# Minibinder variants against an HK97 gp10 family phage protein

The target was an HK97 gp10 family phage protein from Bacillota.

Target sequence: MLKLSRLETDMEMIAKKAIYAGAKVVADAMKINLKGVLSDEATGELVEAMGITPIKLLGGQWTAKIGFDGYDANGVAYQLIARILESGTSTRKKKPFMRKTMNQVKKQVAEVMTQVIDEEMKKIFG

Starting binder sequence: QPPPPEVSLEEPTPEEAAESAAEPFLPVFVVRVPEAALRRRARRRRLFRALGLPFPTKAELEAP

A model of the two together, with the target as the first chain:
Amino acid sequence: MLKLSRLETDMEMIAKKAIYAGAKVVADAMKINLKGVLSDEATGELVEAMGITPIKLLGGQWTAKIGFDGYDANGVAYQLIARILESGTSTRKKKPFMRKTMNQVKKQVAEVMTQVIDEEMKKIFG
Amino acid sequence: QPPPPEVSLEEPTPEEAAESAAEPFLPVFVVRVPEAALRRRARRRRLFRALGLPFPTKAELEAP
């Protein structure tokens, strides 16, 4: 078992703070956009199913994935429910809340993450 | 093409989507922070502090 170096620990901590701040922007926007297409109860269930994977260093990049996890009371995966809502079916009109969220927040997420990185770097390295 | 921003919100690659084998989890978005960009910024801050200079603003770093 290798001990983490102090510098690796600092980089991981900074990446985590930035990524979680960015993920919050996504989640807040997603919740608003879901309210526009679902009842309050359905929105609550789907928003609660939103999750983020553990942050990992993959291919030189600190990476986390945001998505839907778990199953509703009828055993239907929340990810399937979200996909059907986004893309529609032959009998259901699509309501592309995921695309809308990406378009709305992509720039803001990058700005928020950059701001967090700058703040944490200043605290640690001057 | 100009270098990409240091941080990004992107759609998952096919490989990232496939990594969800253990649970029904389909990623919708991926957030990335390159390790090299963090290390470069840390080194740059330490250098400017050692020289007694204020760290450049984002605008100053992007100026020609």

All structures and binding effects described here were computed rather than measured.

## 1. V7L

With V7L in place, predicted binding was about the same as for the starting design, which remained the reference. In the binder's first strand, Val7 had rested against target Ala110 and Met113. The longer leucine kept Met113 but traded Ala110 for Thr114 and Ile117, apparently an even exchange along that target helix.

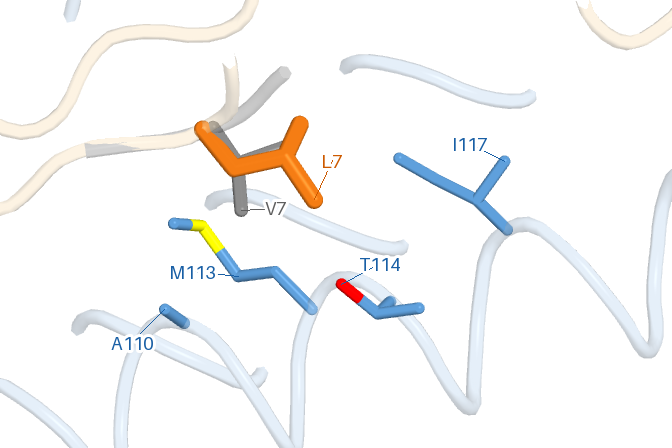
V7L, with the old side chain in gray, the new one in orange and target Ala110, Met113, Thr114 and Ile117 in blue. Each close-up shows one of several predicted models, with close polar atoms joined by dashes; the text counts only contacts that most of the models share.

## 2. V31K

Grafting V31K onto the reference loosened its modelled grip, and the substitution was dropped. Val31, in the binder's second strand, had sat against target Ile19, Ile66 and Met113 while its backbone paired with Ala64. The lysine variant could not be placed reliably, but burying a charge among those nonpolar residues would probably be costly.

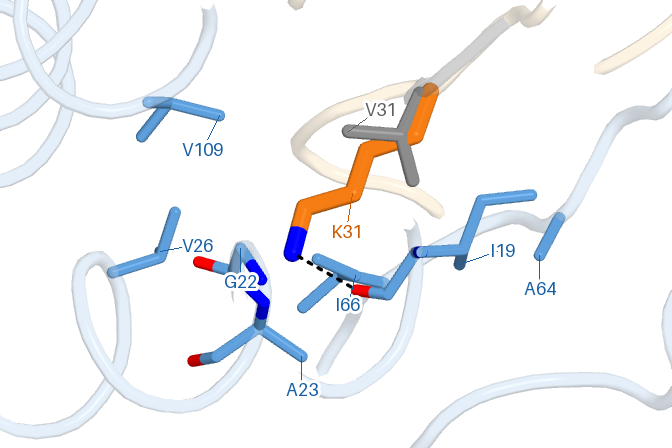
V31K with target residues including Ile19, Ala64 and Ile66.

## 3. V31W

With V31W, the binder's predicted hold on the target loosened, so Val31 stayed. Again there was no trustworthy bound structure to inspect. Tryptophan is hydrophobic but far bulkier than valine, so together with the lysine result this suggested a site that needs a side chain both nonpolar and compact.

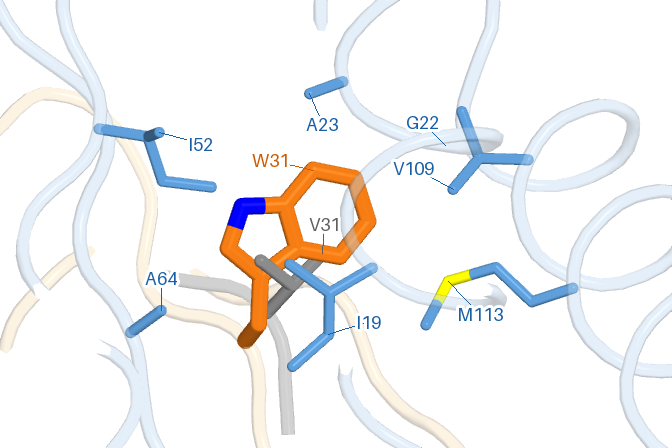
V31W with target residues including Ile19, Ala23 and Met113.

## 4. R32M and R49K

Binding-wise, the variant with R32M and R49K was predicted to be unchanged, and neither was kept. On the second strand, Met32 preserved arginine's contact with target Gln61 and added Thr63. In the second helix, Lys49 lost arginine's hydrogen bond to the backbone of target Phe125. Binder Glu16 and Glu19 also let go of target Lys65, so these polar contacts may have been minor or offset by new packing.

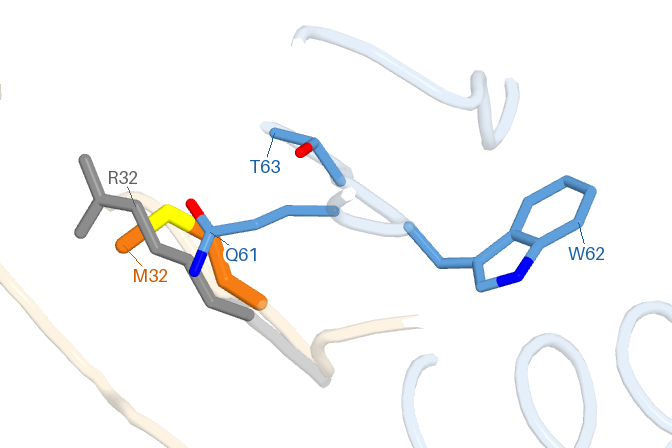
R32M beside target Gln61, Trp62 and Thr63.

## 5. L26D and A36Q

After L26D and A36Q, the binder's computed affinity was on a par with the reference, which was retained. Leu26, on the second strand, had leaned on target Gln79 and Arg83. Aspartate kept the Gln79 contacts and formed a salt bridge with Arg83, perhaps only repaying the cost of stripping water from the charges. Binder position 36 merely grazed target Gly60 in either form.

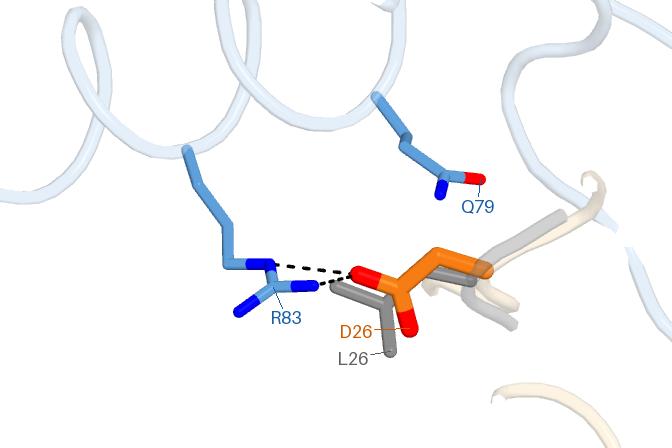
L26D beside target Gln79 and Arg83.

## 6. V28M and A42S

The binder with V28M and A42S matched the reference in predicted binding and was set aside. Like valine, Met28 paired its backbone with target Ile66 and touched Gly67, Phe68 and Met98. In the second helix, Ser42 met target Met121 and Phe125 just as alanine had. Neither the extra length nor the hydroxyl found a new partner.

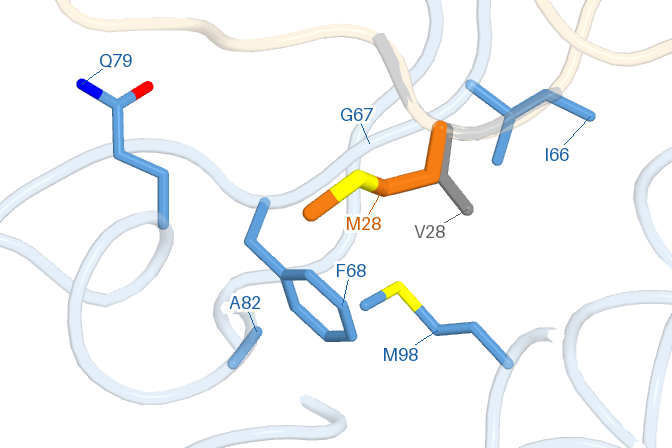
V28M with target residues including Ile66, Phe68 and Met98.

## 7. F29G and V30T

With F29G and V30T in place, modelled binding was about the same, and the reference stood. Gly29 kept the second strand's backbone bond to target Ile66 but lost the ring's contacts with Val26, Met30, Met98, Thr101 and Met102. Neighbours may have compensated: binder Leu26 reached target Met98, and binder Val28 reached target Met30 and Met102. Binder position 30 made little contact either way.

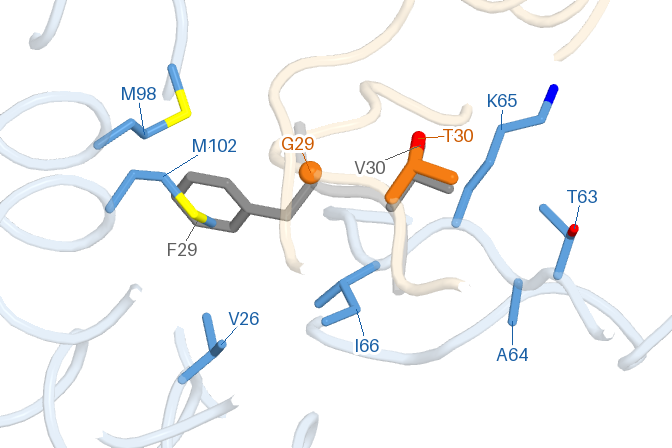
F29G and V30T with target residues including Val26, Lys65, Ile66 and Met102.

## 8. A42W

Adding A42W to the reference left its predicted grip unchanged, so alanine stayed. From the second helix, tryptophan retained target Met121 and Phe125, extended to Leu7 and Asp10, and hydrogen-bonded to Asp10. Binder Glu35 lost its packing against target Trp62, but the contacts did not clearly explain why the larger footprint brought no benefit.

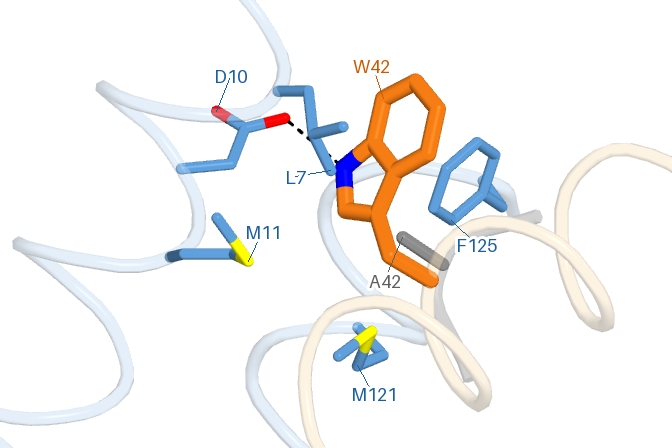
A42W among target Leu7, Asp10, Met11, Met121 and Phe125.

## 9. L26H

With L26H, the binder's predicted hold tightened greatly, and this variant became the reference. Leucine had touched target Gln79 and Arg83, with a backbone hydrogen bond to Gln79. His26 instead lay against target Tyr71 and Gln79 and paired its backbone with Phe68, while binder Pro27 took over the bond to Gln79.

A polar ring plausibly suited the tyrosine and glutamine better and helped extend the strand pairing. The gain came even though binder Glu16 and Glu19 lost their bonds to target Lys65.

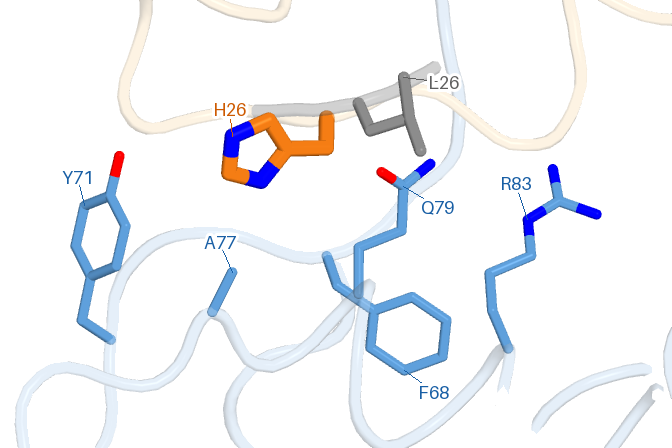
L26H among target Phe68, Tyr71, Ala77, Gln79 and Arg83.

## 10. L9F and P34D

The variant with L9F and P34D showed improved computed binding, and both were carried forward. On the first strand, Phe9 kept leucine's contacts with target Val26, Met102, Lys106 and Val109 and added Val105. Binder Asp34, like proline, only brushed target Gly60 and Gln61. Fuller coverage of the largely hydrophobic patch by the ring seemed the likelier cause, though neither substitution was tested alone.

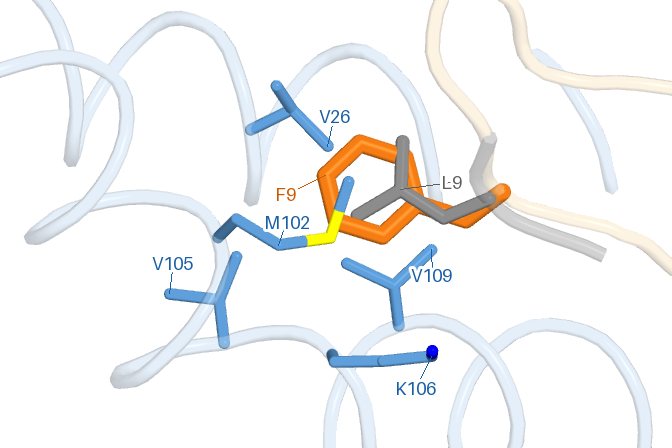
L9F among target Val26, Met102, Val105, Lys106 and Val109.

## 11. F29L

After F29L, the binder showed a large loss in predicted affinity, so Phe29 stayed. Its ring had spanned target Val26, Met30, Ile66, Met98, Thr101 and Met102. Leucine kept the backbone bond to Ile66 but packed only against Met102, and binder Phe9 and His26 lost contacts too.

Lost bulk could not be the whole explanation, since glycine had been tolerated alongside V30T. That earlier binder still carried Leu26 and may have been freer to fill the gap.

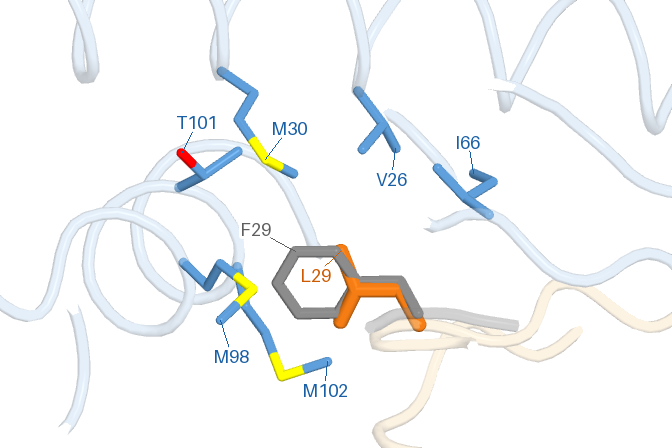
F29L among target Val26, Met30, Ile66, Met98, Thr101 and Met102.

## 12. E6L and P24G

The binder with E6L and P24G was predicted to outbind the reference and replaced it. Both loop positions kept their partners: Leu6 touched target Ile117, and Gly24 paired its backbone with target Gly70. Elsewhere, binder Glu19 gained a salt bridge to target Lys56. Leucine may have suited the nonpolar isoleucine better than glutamate did, and glycine may have relaxed the loop, but their contributions could not be separated.

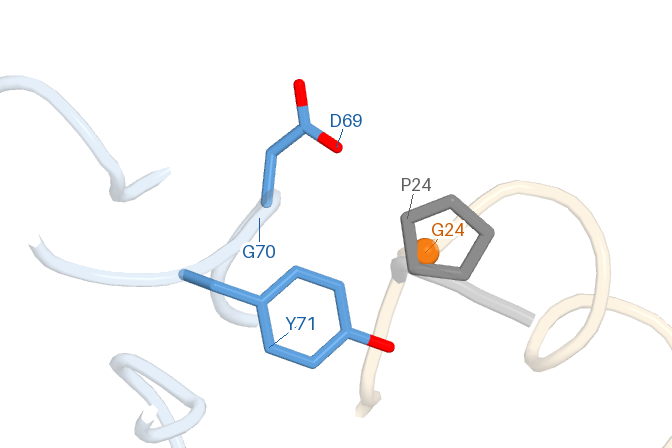
P24G beside target Asp69, Gly70 and Tyr71.

## 13. R46M and F55P

With R46M and F55P in place, predicted binding was stronger, making this the new reference. In the second helix, Met46 lay against target Phe125 as arginine had, but without a charge. In the following loop, Pro55 met target Gly126, whereas phenylalanine had only skimmed Asp118. Either change might have improved the fit around the target's C terminus, even though binder Arg49 lost its contacts with target Phe125.

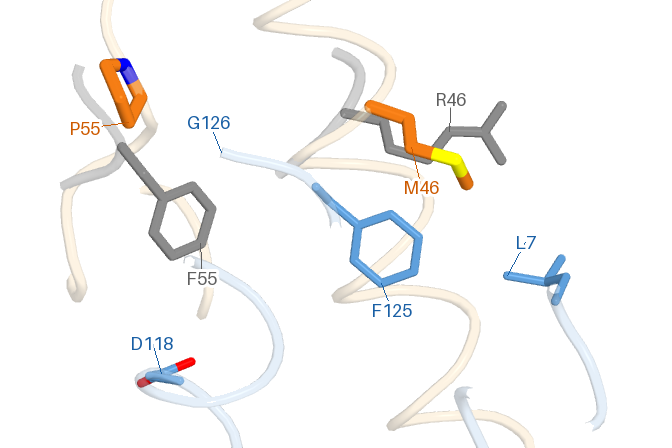
R46M and F55P with target Leu7, Asp118, Phe125 and Gly126.

## 14. H26L and R41K

Grafting H26L and R41K onto the reference loosened its computed grip, and both were dropped. Leu26 kept the backbone bond to target Phe68 and the contact with Gln79, but lacked the hydrogen bond that histidine by now made to Tyr71. Lys41 preserved arginine's salt bridge to target Asp118 and contact with Met121, although binder Arg45 lost its own bridge to Asp118. The earlier L26H result pointed toward position 26 without ruling out a cost from R41K.

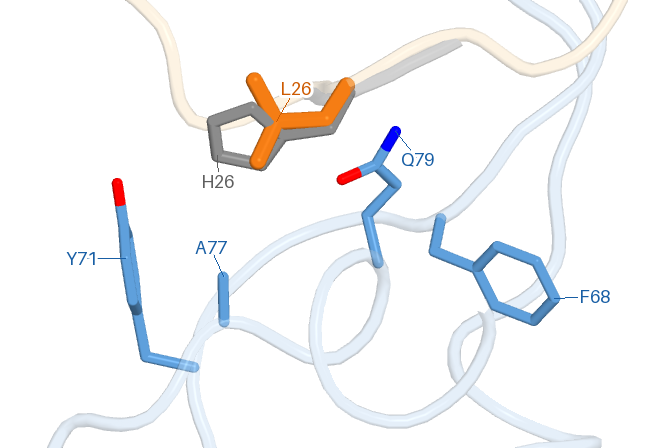
H26L among target Phe68, Tyr71, Ala77 and Gln79.

## 15. R32K

With R32K, the binder's modelled hold was unchanged, and arginine stayed. Lysine kept the positive charge and the contact with target Gln61 and added Thr63, while binder Asp34 lost its contacts with Gln61. Like the earlier methionine, it suggested that this strand position tolerated different long side chains.

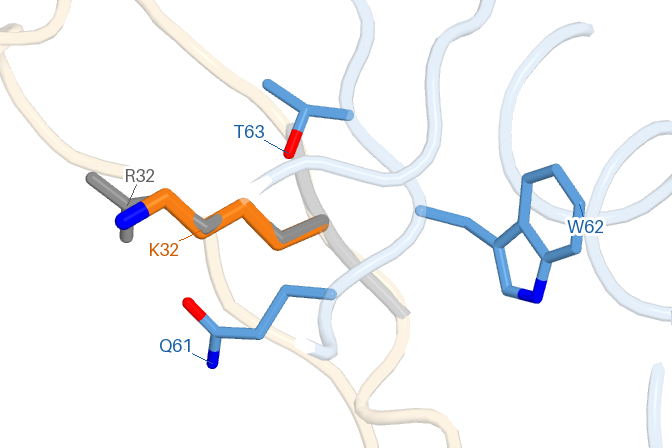
R32K beside target Gln61, Trp62 and Thr63.

## 16. E35A

In predicted binding, the E35A variant was unchanged, and it was not adopted. At the start of the second helix, alanine gave up glutamate's contact with target Leu57 but preserved the backbone hydrogen bond to Gly60. That bond needs no particular side chain, which may explain the tolerance.

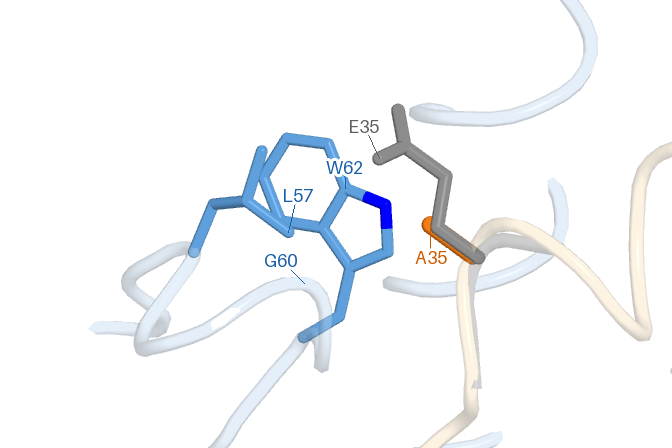
E35A beside target Leu57, Gly60 and Trp62.

## 17. H26N

After H26N, expected affinity was level with the reference, and histidine was retained. Asn26 kept the backbone bond to target Phe68 and the contact with Gln79 but not the hydrogen bond to Tyr71, so that bond appeared dispensable. Leucine had made the same contacts in variant 14, so contacts alone did not explain the ranking. A preference for a polar, largely uncharged side chain would fit all the residues tried here, including aspartate.

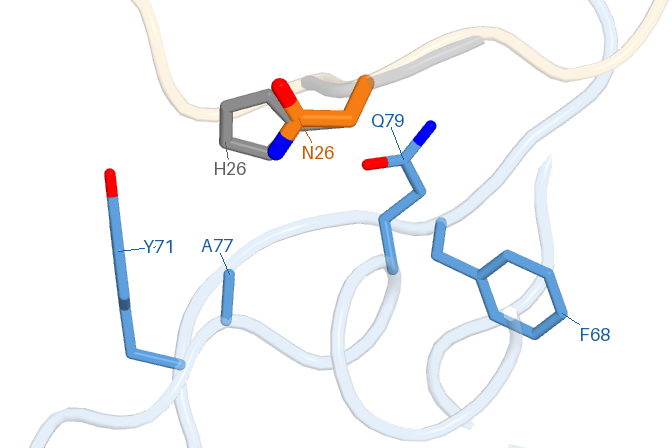
H26N among target Phe68, Tyr71, Ala77 and Gln79.

## 18. F9E and R39I

The binder with F9E and R39I fell far short of the reference in predicted binding and was discarded. Glu9 still reached target Lys106 and Val109 but lost Val26, Met102 and Val105. In the second helix, Ile39 settled against target Met11, which arginine had hardly contacted. Replacing a ring with a carboxylate on a hydrophobic patch was probably the main cost, although the pair was only tested together.

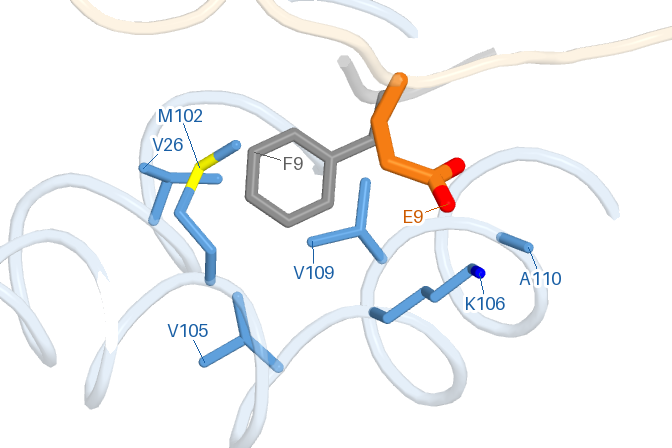
F9E with target residues including Val26, Met102, Val105 and Val109.

## 19. E19A

With E19A in place, computed binding was about the same, and the reference was kept. In the first helix, Glu19 had formed salt bridges with target Lys56 and Lys65 and touched Leu58, whereas alanine scarcely reached Lys65. Water competes for charged groups at a protein's surface, which may be why those bridges added little.

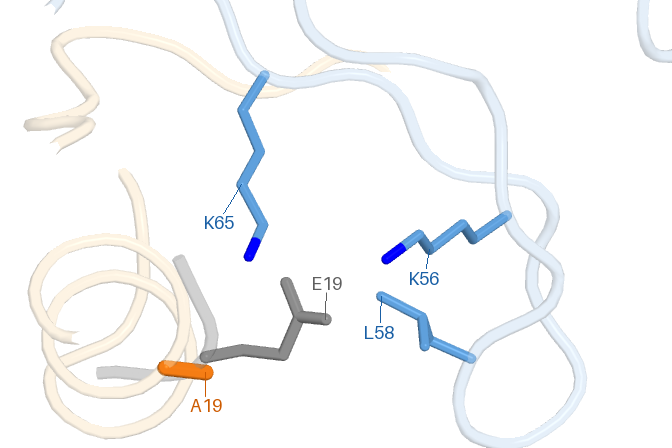
E19A beside target Lys56, Leu58 and Lys65.

## The final design and what the predictions favor

The best design was variant 13, which carried E6L, L9F, P24G, L26H, P34D, R46M and F55P and was predicted to bind far better than the start.

Final binder sequence: QPPPPLVSFEEPTPEEAAESAAEGFHPVFVVRVDEAALRRRARRRMLFRALGLPPPTKAELEAP

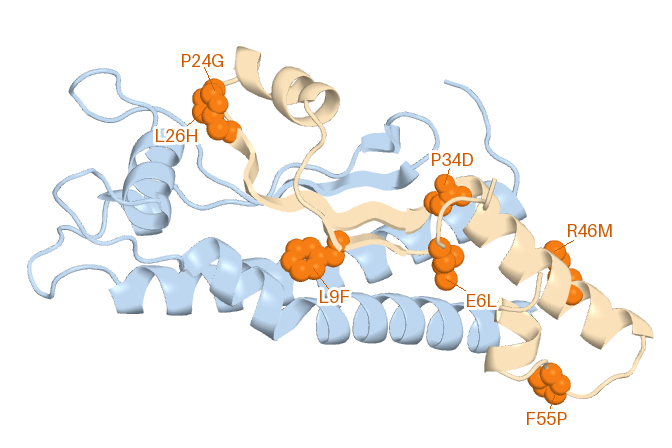
The final complex, with the target in pale blue, the binder in pale orange and side chains that differ from the start as orange spheres.

The predictions favored a binder strand that paired with the target's backbone from Trp62 to Phe68 while presenting nonpolar side chains to the adjacent helices. Along that strand, they favored histidine or asparagine at position 26, phenylalanine at 29 in the improved background, and a compact valine at 31. On the first strand, they favored phenylalanine at 9, facing target Val26, Met102 and Val105. Binder Phe9, Leu6, Gly24, Asp34, Met46 and Pro55 all arrived in favorable pairs, so their individual value remained uncertain.

Binder positions 7, 19, 32, 35 and 42 tolerated the substitutions tried, and extra contacts or salt bridges did not reliably help. The predictions argued against charge or great bulk at 31, leucine in place of the ring at 29 and, with less certainty, an acidic residue at 9.